# Editing a nanobody against an AP2/ERF domain protein

The surface this nanobody covers is a set of beta strands and their adjoining loops, where charged side chains lie among aromatic and aliphatic ones. It belongs to the target, an AP2/ERF domain-containing protein from a marine sediment metagenome.

Target sequence: MYPKWRKHTDRRLPYWRLKVGHFIAEVLDETSDGGKYSGCVYLSNNKIGFTVWHTQKAHRTARQAKVAAFLAIRQECQGVLTLTDHMDTRYY

Starting nanobody: EVQLVESGGGLVQAGGSLRLSCAASGSVFIHGAMGWYRQAPGKQRVVVASIYGGVIADYSNSVKGRFTISRDNAKNTVYLQMNSLKPEDTAVYYCWLRAEGGLKYWGQGTQVTVSS

Folding the sequences together gives this model.
């Protein structure tokens, strides 16, 4: 089973959410405000204001923002794998 | 709860400058975007400037080269430096902040009036 983006319209602006393990990625459609698409990634138990990543630019399409958010999750996971590759468990 | 407080508005002569500030209350991480809208009398609210990641700025064409958005992450504050002001810049300026859960917050606004 693979994660799927799901669209939500329960707020003033439409947004998409993707859950990957404990990560939540969101893309907000700000075009009705004259903006573009922006993304963020946070942990599933986070309160407002505890974002672990956000986009570094406005994206022209929701797809671009979704890809950026997904890659950000992948980078977080890859960083952990890299750090643990050097651990020698014989010390622990 | 996030609250946004704008300041720095006022009355200024054409060609003058103002610096708007917007402070976010509470513990707030930097989200993907903060920025400014303005609403002139009888008109729809329009985007002025946005800042992403605390560094990357985006401007409406009407203000490019005259306005500069910046962000102080330690103070949870966004600024709008407005130079070469024109009577057409007269409006209520609203700060906004994008948050998790599809949420976007706006402040109460600060009046900017540019006299000819």
């Amino acid at each position: 089973m693979y994660p799927k983006w799901r669209k939500h319209t329960d707020r003033r602006l439409p947004y998409w959410r993707l859950k990957v393990g404990h990560f939540i990625a969101e893309v907000l459609d700000e075009t009705s405000d004259g903006g573009k698409y922006s993304g963020c990634v946070y942990l599933s138990n986070n309160k407002i204001g505890f974002t672990v990543w956000h986009t570094q630019k406005a994206h022209r399409t929701a797809r671009q923002a979704k890809v950026a958010a997904f890659l950000a999750i992948r980078q977080e996971c890859q960083g952990v794998l890299t750090l643990t590759d050097h651990m020698d468990t014989r010390y622990y | 709860e996030v609250q946004l407080v704008e300041s720095g508005g006022g009355l200024v002569q054409a060609g003058g400058s103002l610096r708007l500030s917007c402070a976010a209350s509470g513990s707030v991480f930097i989200h993907g975007a903060m920025g400014w809208y303005r609403q002139a009398p009888g008109k729809q609210r329009v985007v002025v400037a946005s800042i992403y990641g605390g560094v990357i700025a985006d401007y409406s064409n009407s203000v490019k080269g005259r306005f500069t958005i910046s962000r102080d992450n330690a103070k949870n504050t966004v600024y709008l430096q407005m130079n070469s002001l024109k009577p057409e810049d007269t409006a209520v300026y609203y700060c906004w902040l994008r948050a998790e859960g599809g949420l976007k917050y706006w402040g109460q606004g600060t009046q900017v009036t540019v006299s000819s």

Every structure and outcome here is a computed prediction, unconfirmed by experiment. Each step edits the incumbent, the best binder so far. Residues are numbered sequentially along each chain, not by an antibody scheme, and CDR1 to CDR3 are the binder's variable loops.

## Step 1

Problem: Would F to V at position 29, with K to H at position 104, be worth keeping?

Solution: No, predicted binding declines sharply. In the starting binder, F29 in CDR1 rests on target G49, while K104 in CDR3 touches target L13 and forms salt bridges with target E30 and D33. The variant has no reliable placement. Mostly uncharged, histidine probably cannot replace those bridges, but either edit could be responsible.

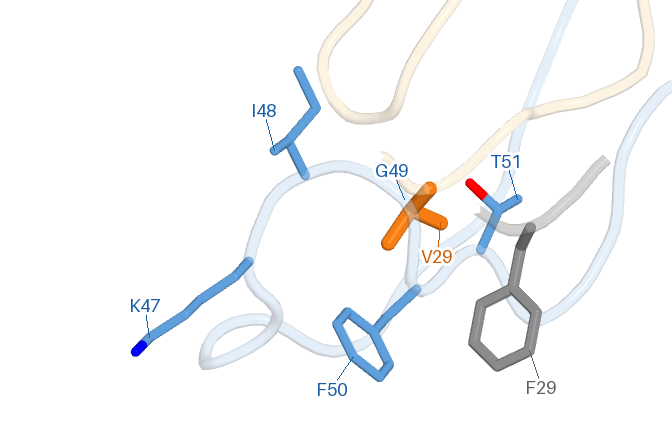
F to V at position 29, overlaid on the incumbent's pose, with the old side chain gray, the new one orange and target K47 to T51 blue. These views use one predicted model apiece and draw its polar contacts as dashes; the text follows the consensus of the predictions, so the two can differ.

## Step 2

Problem: Do I to E at position 56 and D to R at position 58 favour or disfavour binding?

Solution: They disfavour it in the prediction. In the binder's CDR2, I56 lies against target Q56 and D58 grazes target A58. The pair adds one charge and reverses another, and no dependable pose emerges to show which matters.

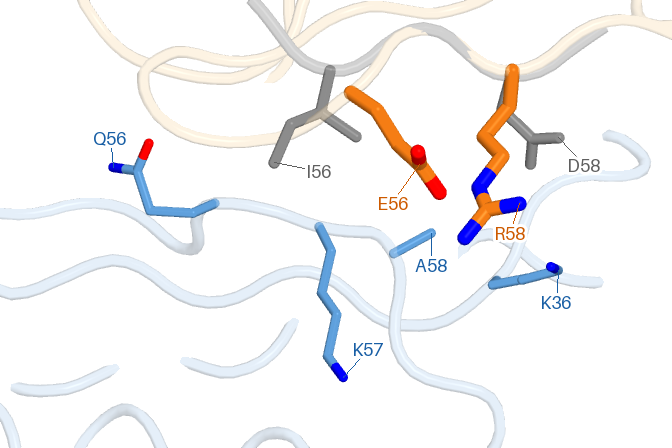
I to E at position 56 and D to R at position 58, overlaid on the incumbent's pose near target Q56, K57 and A58.

## Step 3

Problem: Can the variant with H to N at position 31 out-bind the incumbent?

Solution: No, it is predicted to roughly tie. Binder H31 skims target G49, T51 and H54, whereas the smaller asparagine settles against target F50 and T51. The closer contact brings no clear benefit, so the starting design stays.

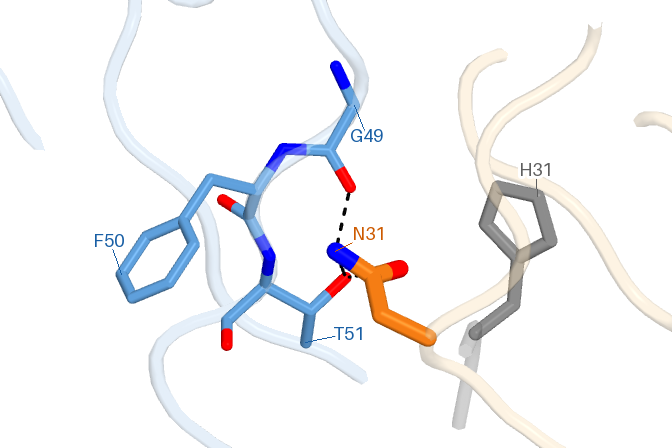
H to N at position 31, with the old binder overlaid on the new pose, beside target G49, F50 and T51.

## Step 4

Problem: Does E to F at position 100 make a better binder than the incumbent?

Solution: Yes, it is predicted to bind far better. Binder E100 touches target Y42 and hydrogen bonds to the backbone of target G49. Phenylalanine trades that bond for broad packing against target R17, I24, Y42, S44, K47, I48 and G49, and its backbone bonds to Y42. The ring plausibly suits this pocket because it covers nonpolar surface without burying a charge. Binder R98 also gains contact with target G39, and binder K104 a backbone bond to target R12. This variant becomes the incumbent.

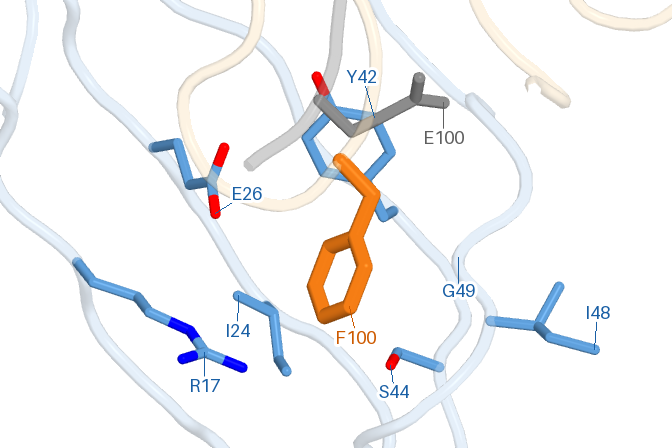
E to F at position 100, among target R17, I24, Y42 and I48.

## Step 5

Problem: With G to L at position 101 and K to D at position 104, is the binder stronger or weaker?

Solution: Much weaker, as modelled. The backbone of binder G101 bonds to target R11 and E26, and binder K104 pairs with target E30. The variant cannot be placed with confidence. Leucine may crowd the loop and aspartate may repel E30, but their effects cannot be separated.

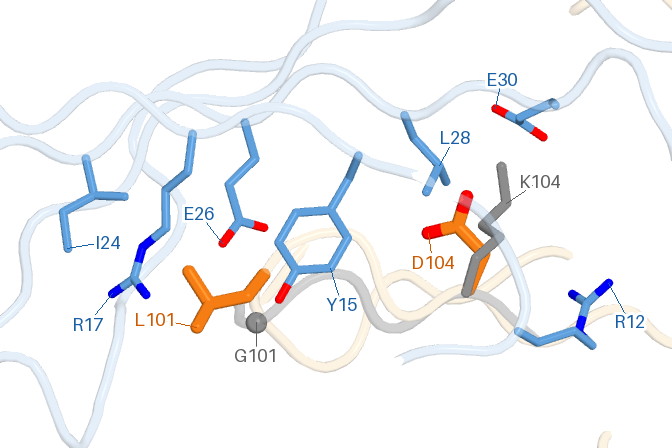
G to L at position 101 and K to D at position 104, overlaid on the incumbent's pose near target E26, L28 and E30.

## Step 6

Problem: If G to Y at position 32 were adopted, would it be worth keeping?

Solution: No, computed binding falls steeply. Binder G32 only brushes target T51, and tyrosine finds no consistent partner. Binder H31 loses target I48, binder F100 loses target I24, and binder R98 loses its bond to the target's S38 backbone. The added bulk seems to disturb neighbouring contacts.

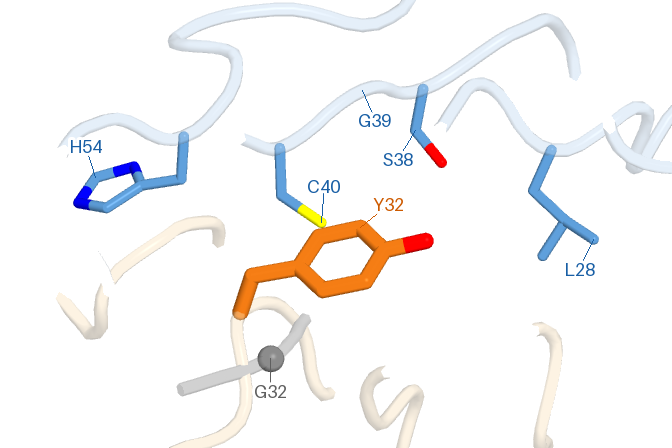
G to Y at position 32, with the old binder overlaid on the new pose, near target S38, C40 and H54.

## Step 7

Problem: Is binding favoured or disfavoured by A to N at position 99 with G to K at position 101?

Solution: It is predicted to be strongly disfavoured. Both binder residues hydrogen bond through their backbones, A99 to target Y42 and G101 to target R11 and E26. Larger side chains might obstruct that close approach, though the variant's pose is too uncertain to tell.

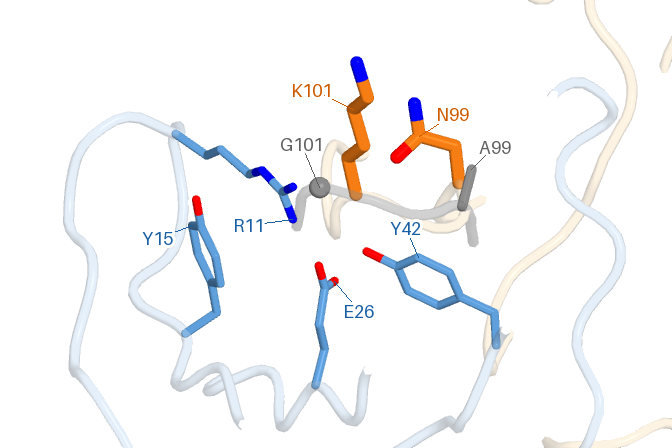
A to N at position 99 and G to K at position 101, with target R11, Y15, E26 and Y42.

## Step 8

Problem: Can a variant with G to F at position 101 and G to I at position 102 out-bind the incumbent?

Solution: No, its predicted binding falls far short. Both binder glycines offer backbone hydrogen bonds to target E26, and no convincing complex forms after the edits. This stretch probably needs glycine's small size or its freedom to bend.

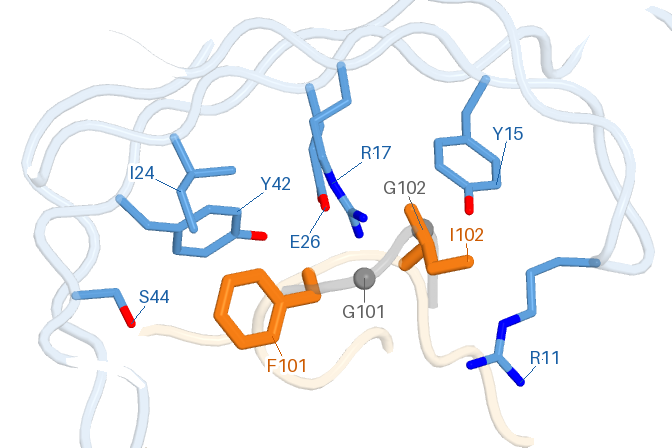
G to F at position 101 and G to I at position 102, with target R11, Y15, R17 and E26.

## Step 9

Problem: Does Y to N at position 52 give a better binder than the incumbent?

Solution: No, it is expected to bind worse. Binder Y52 in CDR2 lies across target T51, V52, W53 and H54. Asparagine only grazes that strand, and binder H31 loses its contact with target I48. A short polar group apparently cannot replace the ring's broad surface.

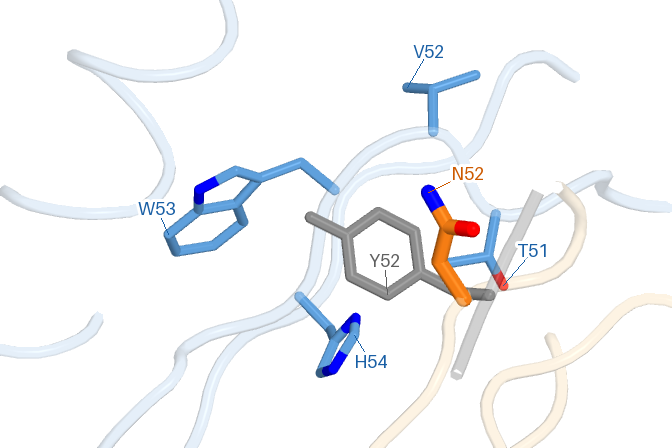
Y to N at position 52, beside target T51 to H54.

## Step 10

Problem: Which better describes the variant with G to D at position 32, a stronger binder or a weaker one?

Solution: A far weaker one, by prediction. Aspartate gives up glycine's light touch on target T51. Binder H31 loses both its packing on target I48 and its backbone pairing with T51, although binder Y37 gains a hydrogen bond to target E30. Since tyrosine also hurts here, limited room or backbone shape is a likelier cause than charge.

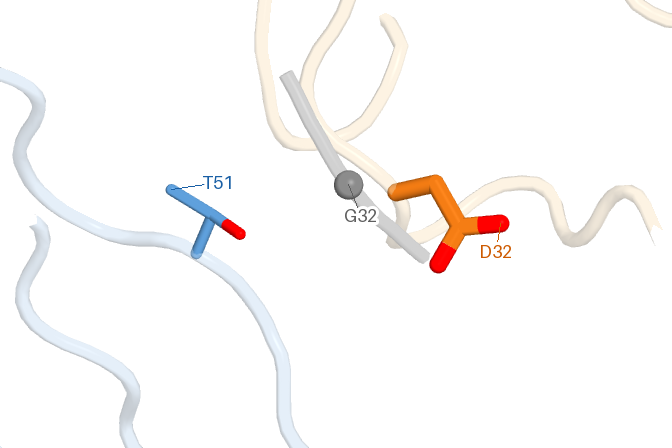
G to D at position 32, beside target T51.

## Step 11

Problem: Would S to A at position 50, with G to Q at position 101, be worth adopting?

Solution: No, modelled binding declines greatly. Alanine loses serine's faint contact with target H54. Glutamine keeps the backbone bonds to target R11 and E26 and adds one to target Y15, but the binder shifts. Despite some new contacts, binder H31 loses its backbone pairing with target T51, and binder Y52 and W96 part from target V52 and H54, respectively. Those losses may outweigh the gains, though neither edit is tested alone.

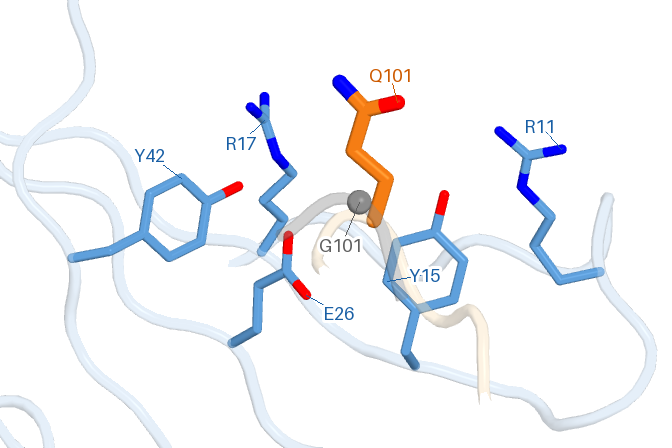
G to Q at position 101, with target R11, Y15 and E26.

## Step 12

Problem: Does F to L at position 29 favour or disfavour binding?

Solution: It heavily disfavours predicted binding. Binder F29 now leans on target I48, and the leucine variant finds no trustworthy pose. Hydrophobicity alone seems insufficient, so the ring may matter for this contact or for the shape of CDR1. The valine in step 1 fits that reading.

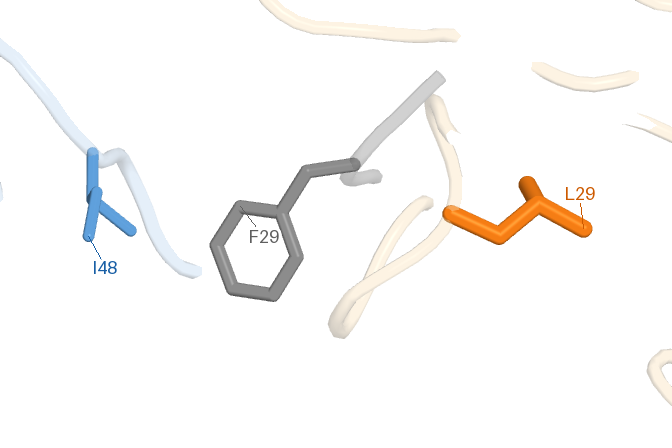
F to L at position 29, overlaid on the incumbent's pose beside target I48.

## Step 13

Problem: Can the variant with L to T at position 103 out-bind the incumbent?

Solution: No, it is computed to fall well short, by a large margin. Binder L103 rests against target R11, while the variant's position is unresolved. Short, beta-branched threonine may cover too little of the arginine's long side chain.

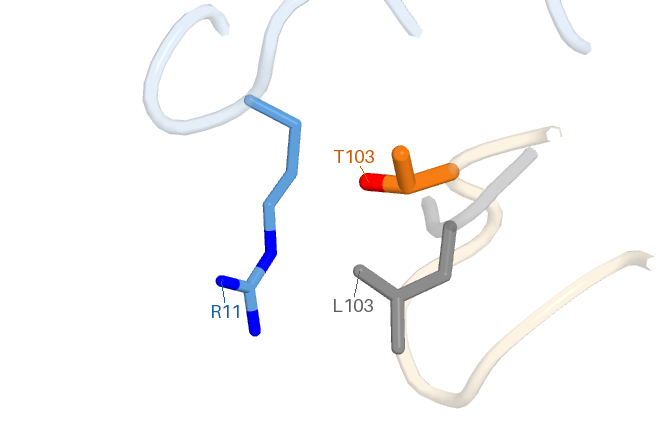
L to T at position 103, overlaid on the incumbent's pose beside target R11.

## Step 14

Problem: Do H to W at position 31 and K to R at position 104 make a better binder?

Solution: No, predicted binding is much worse. Binder H31 contacts target I48 and F50 and pairs its backbone with target T51, while binder K104 bridges to target E30. The variant yields no credible pose. Arginine preserves the charge, so size or shape at either position may be the difficulty.

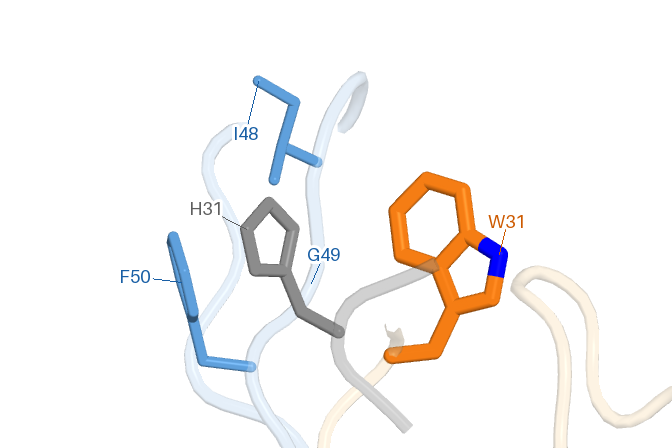
H to W at position 31, overlaid on the incumbent's pose near target I48, G49 and F50.

## Step 15

Problem: With A to M at position 99 and L to Y at position 103, is the binder stronger or weaker?

Solution: Stronger, as predicted. Methionine keeps alanine's backbone bond to target Y42. Tyrosine keeps leucine's packing on target R11 and adds a hydrogen bond to it, and binder G101 gains a backbone bond to target Y15. A polar aromatic is a plausible partner for arginine, but the credit belongs to the pair. Both edits join F100 in the new incumbent.

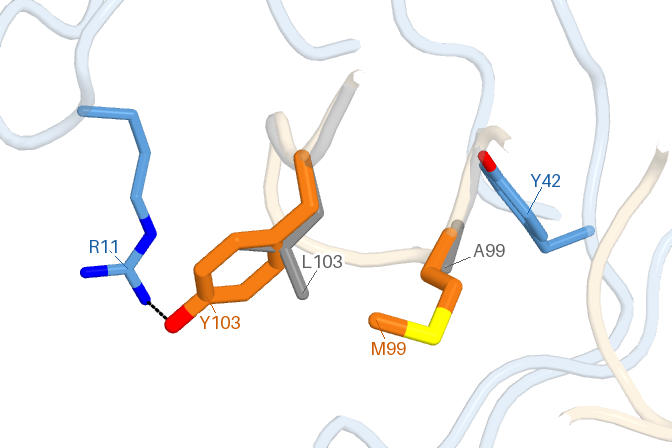
A to M at position 99 and L to Y at position 103, with target R11 and Y42.

## Step 16

Problem: Would Y to D at position 103 be worth keeping?

Solution: No, expected binding drops sharply. Binder Y103 both covers and hydrogen bonds to target R11. Aspartate could in principle form a salt bridge there, yet the variant has no settled pose. Together with threonine's result, this suggests that packing surface matters more here than opposite charge.

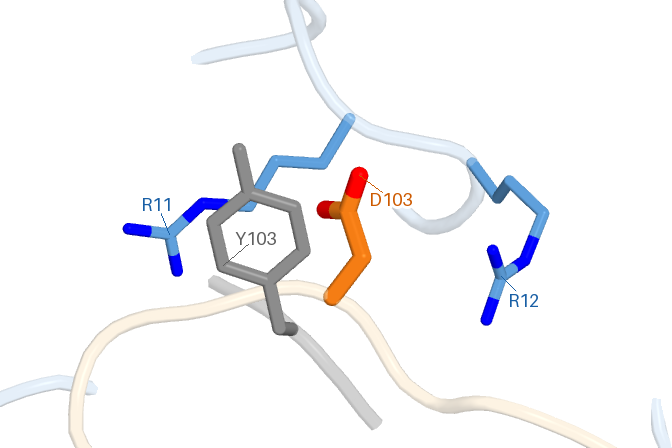
Y to D at position 103, with target R11 and R12.

## Step 17

Problem: Is binding favoured or disfavoured by R to I at position 98?

Solution: It is disfavoured in the model. Binder R98 hydrogen bonds to the backbones of target E26 and S38 and to the S38 side chain, and lies along target L28, G39 and C40. Isoleucine retains only the C40 contact, presumably because it lacks arginine's reach and polar tip.

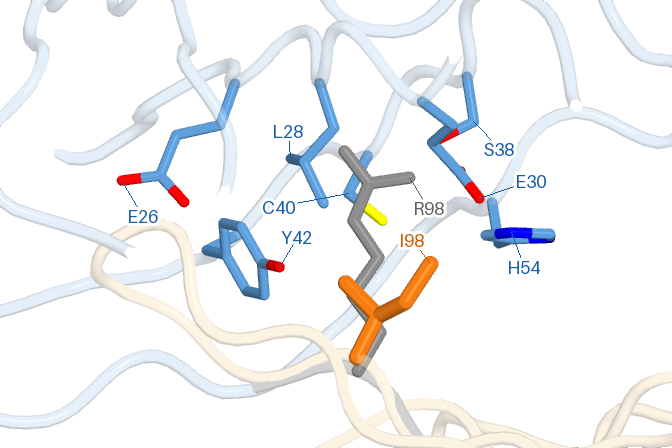
R to I at position 98, with target E26, L28, S38 and C40.

## Step 18

Problem: Can a variant with R to K at position 98 and Y to L at position 105 out-bind the incumbent?

Solution: No, it falls far short in predicted binding. Binder R98 holds target E26 and S38, while binder Y105 scarcely reaches target R12. Lysine may be unable to reproduce arginine's branched hydrogen bonding, but with two edits and no reliable pose, the cause stays open.

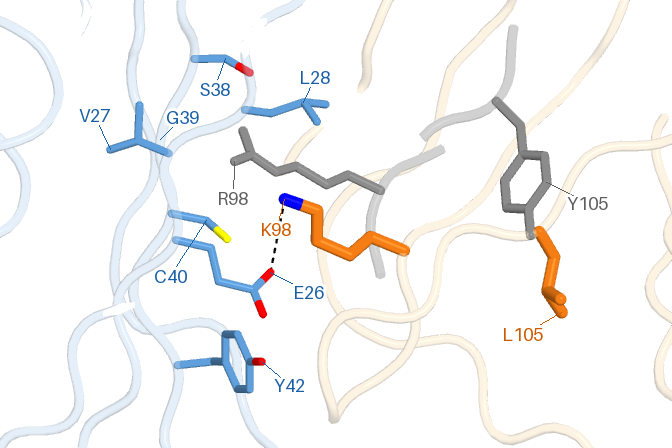
R to K at position 98 and Y to L at position 105, with target E26, L28, S38 and C40.

## What this target wants from a binder

The best design comes from step 15 and carries A to M at position 99, E to F at position 100 and L to Y at position 103. It is predicted to bind far better than the start, with moderate confidence in its interface.

Final nanobody: EVQLVESGGGLVQAGGSLRLSCAASGSVFIHGAMGWYRQAPGKQRVVVASIYGGVIADYSNSVKGRFTISRDNAKNTVYLQMNSLKPEDTAVYYCWLRMFGGYKYWGQGTQVTVSS

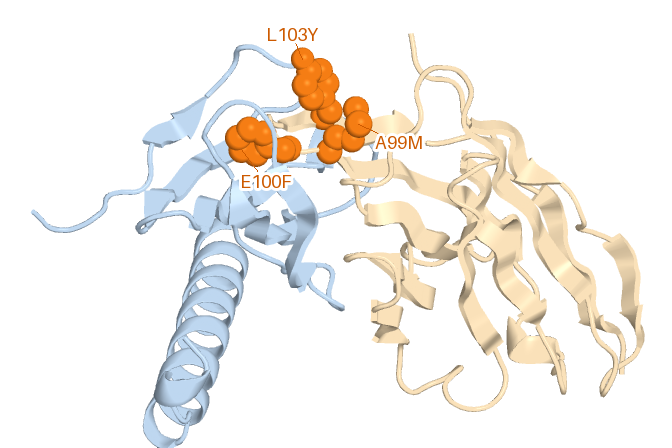
The whole final complex, with the target pale blue, the binder pale orange and the side chains that differ from the start as orange spheres.

The predictions favour an interface carried by binder positions 98 to 104. They call for arginine at 98 to reach target E26 and S38, a nonpolar ring at 100 for the pocket around target I24, Y42 and I48, and a large side chain such as tyrosine at 103 against target R11. Glycines at 101 and 102 and lysine at 104, opposite target E30, also look worth preserving, although they are only edited in pairs.

Elsewhere on the binder, the predictions favour aromatic rings at 29 and 52, and glycine at 32 beside the backbone pairing of H31 with target T51. They argue against adding bulk at these glycines, putting short polar residues at 52 or 103, and assuming that a similar side chain or a complementary charge will preserve the fit.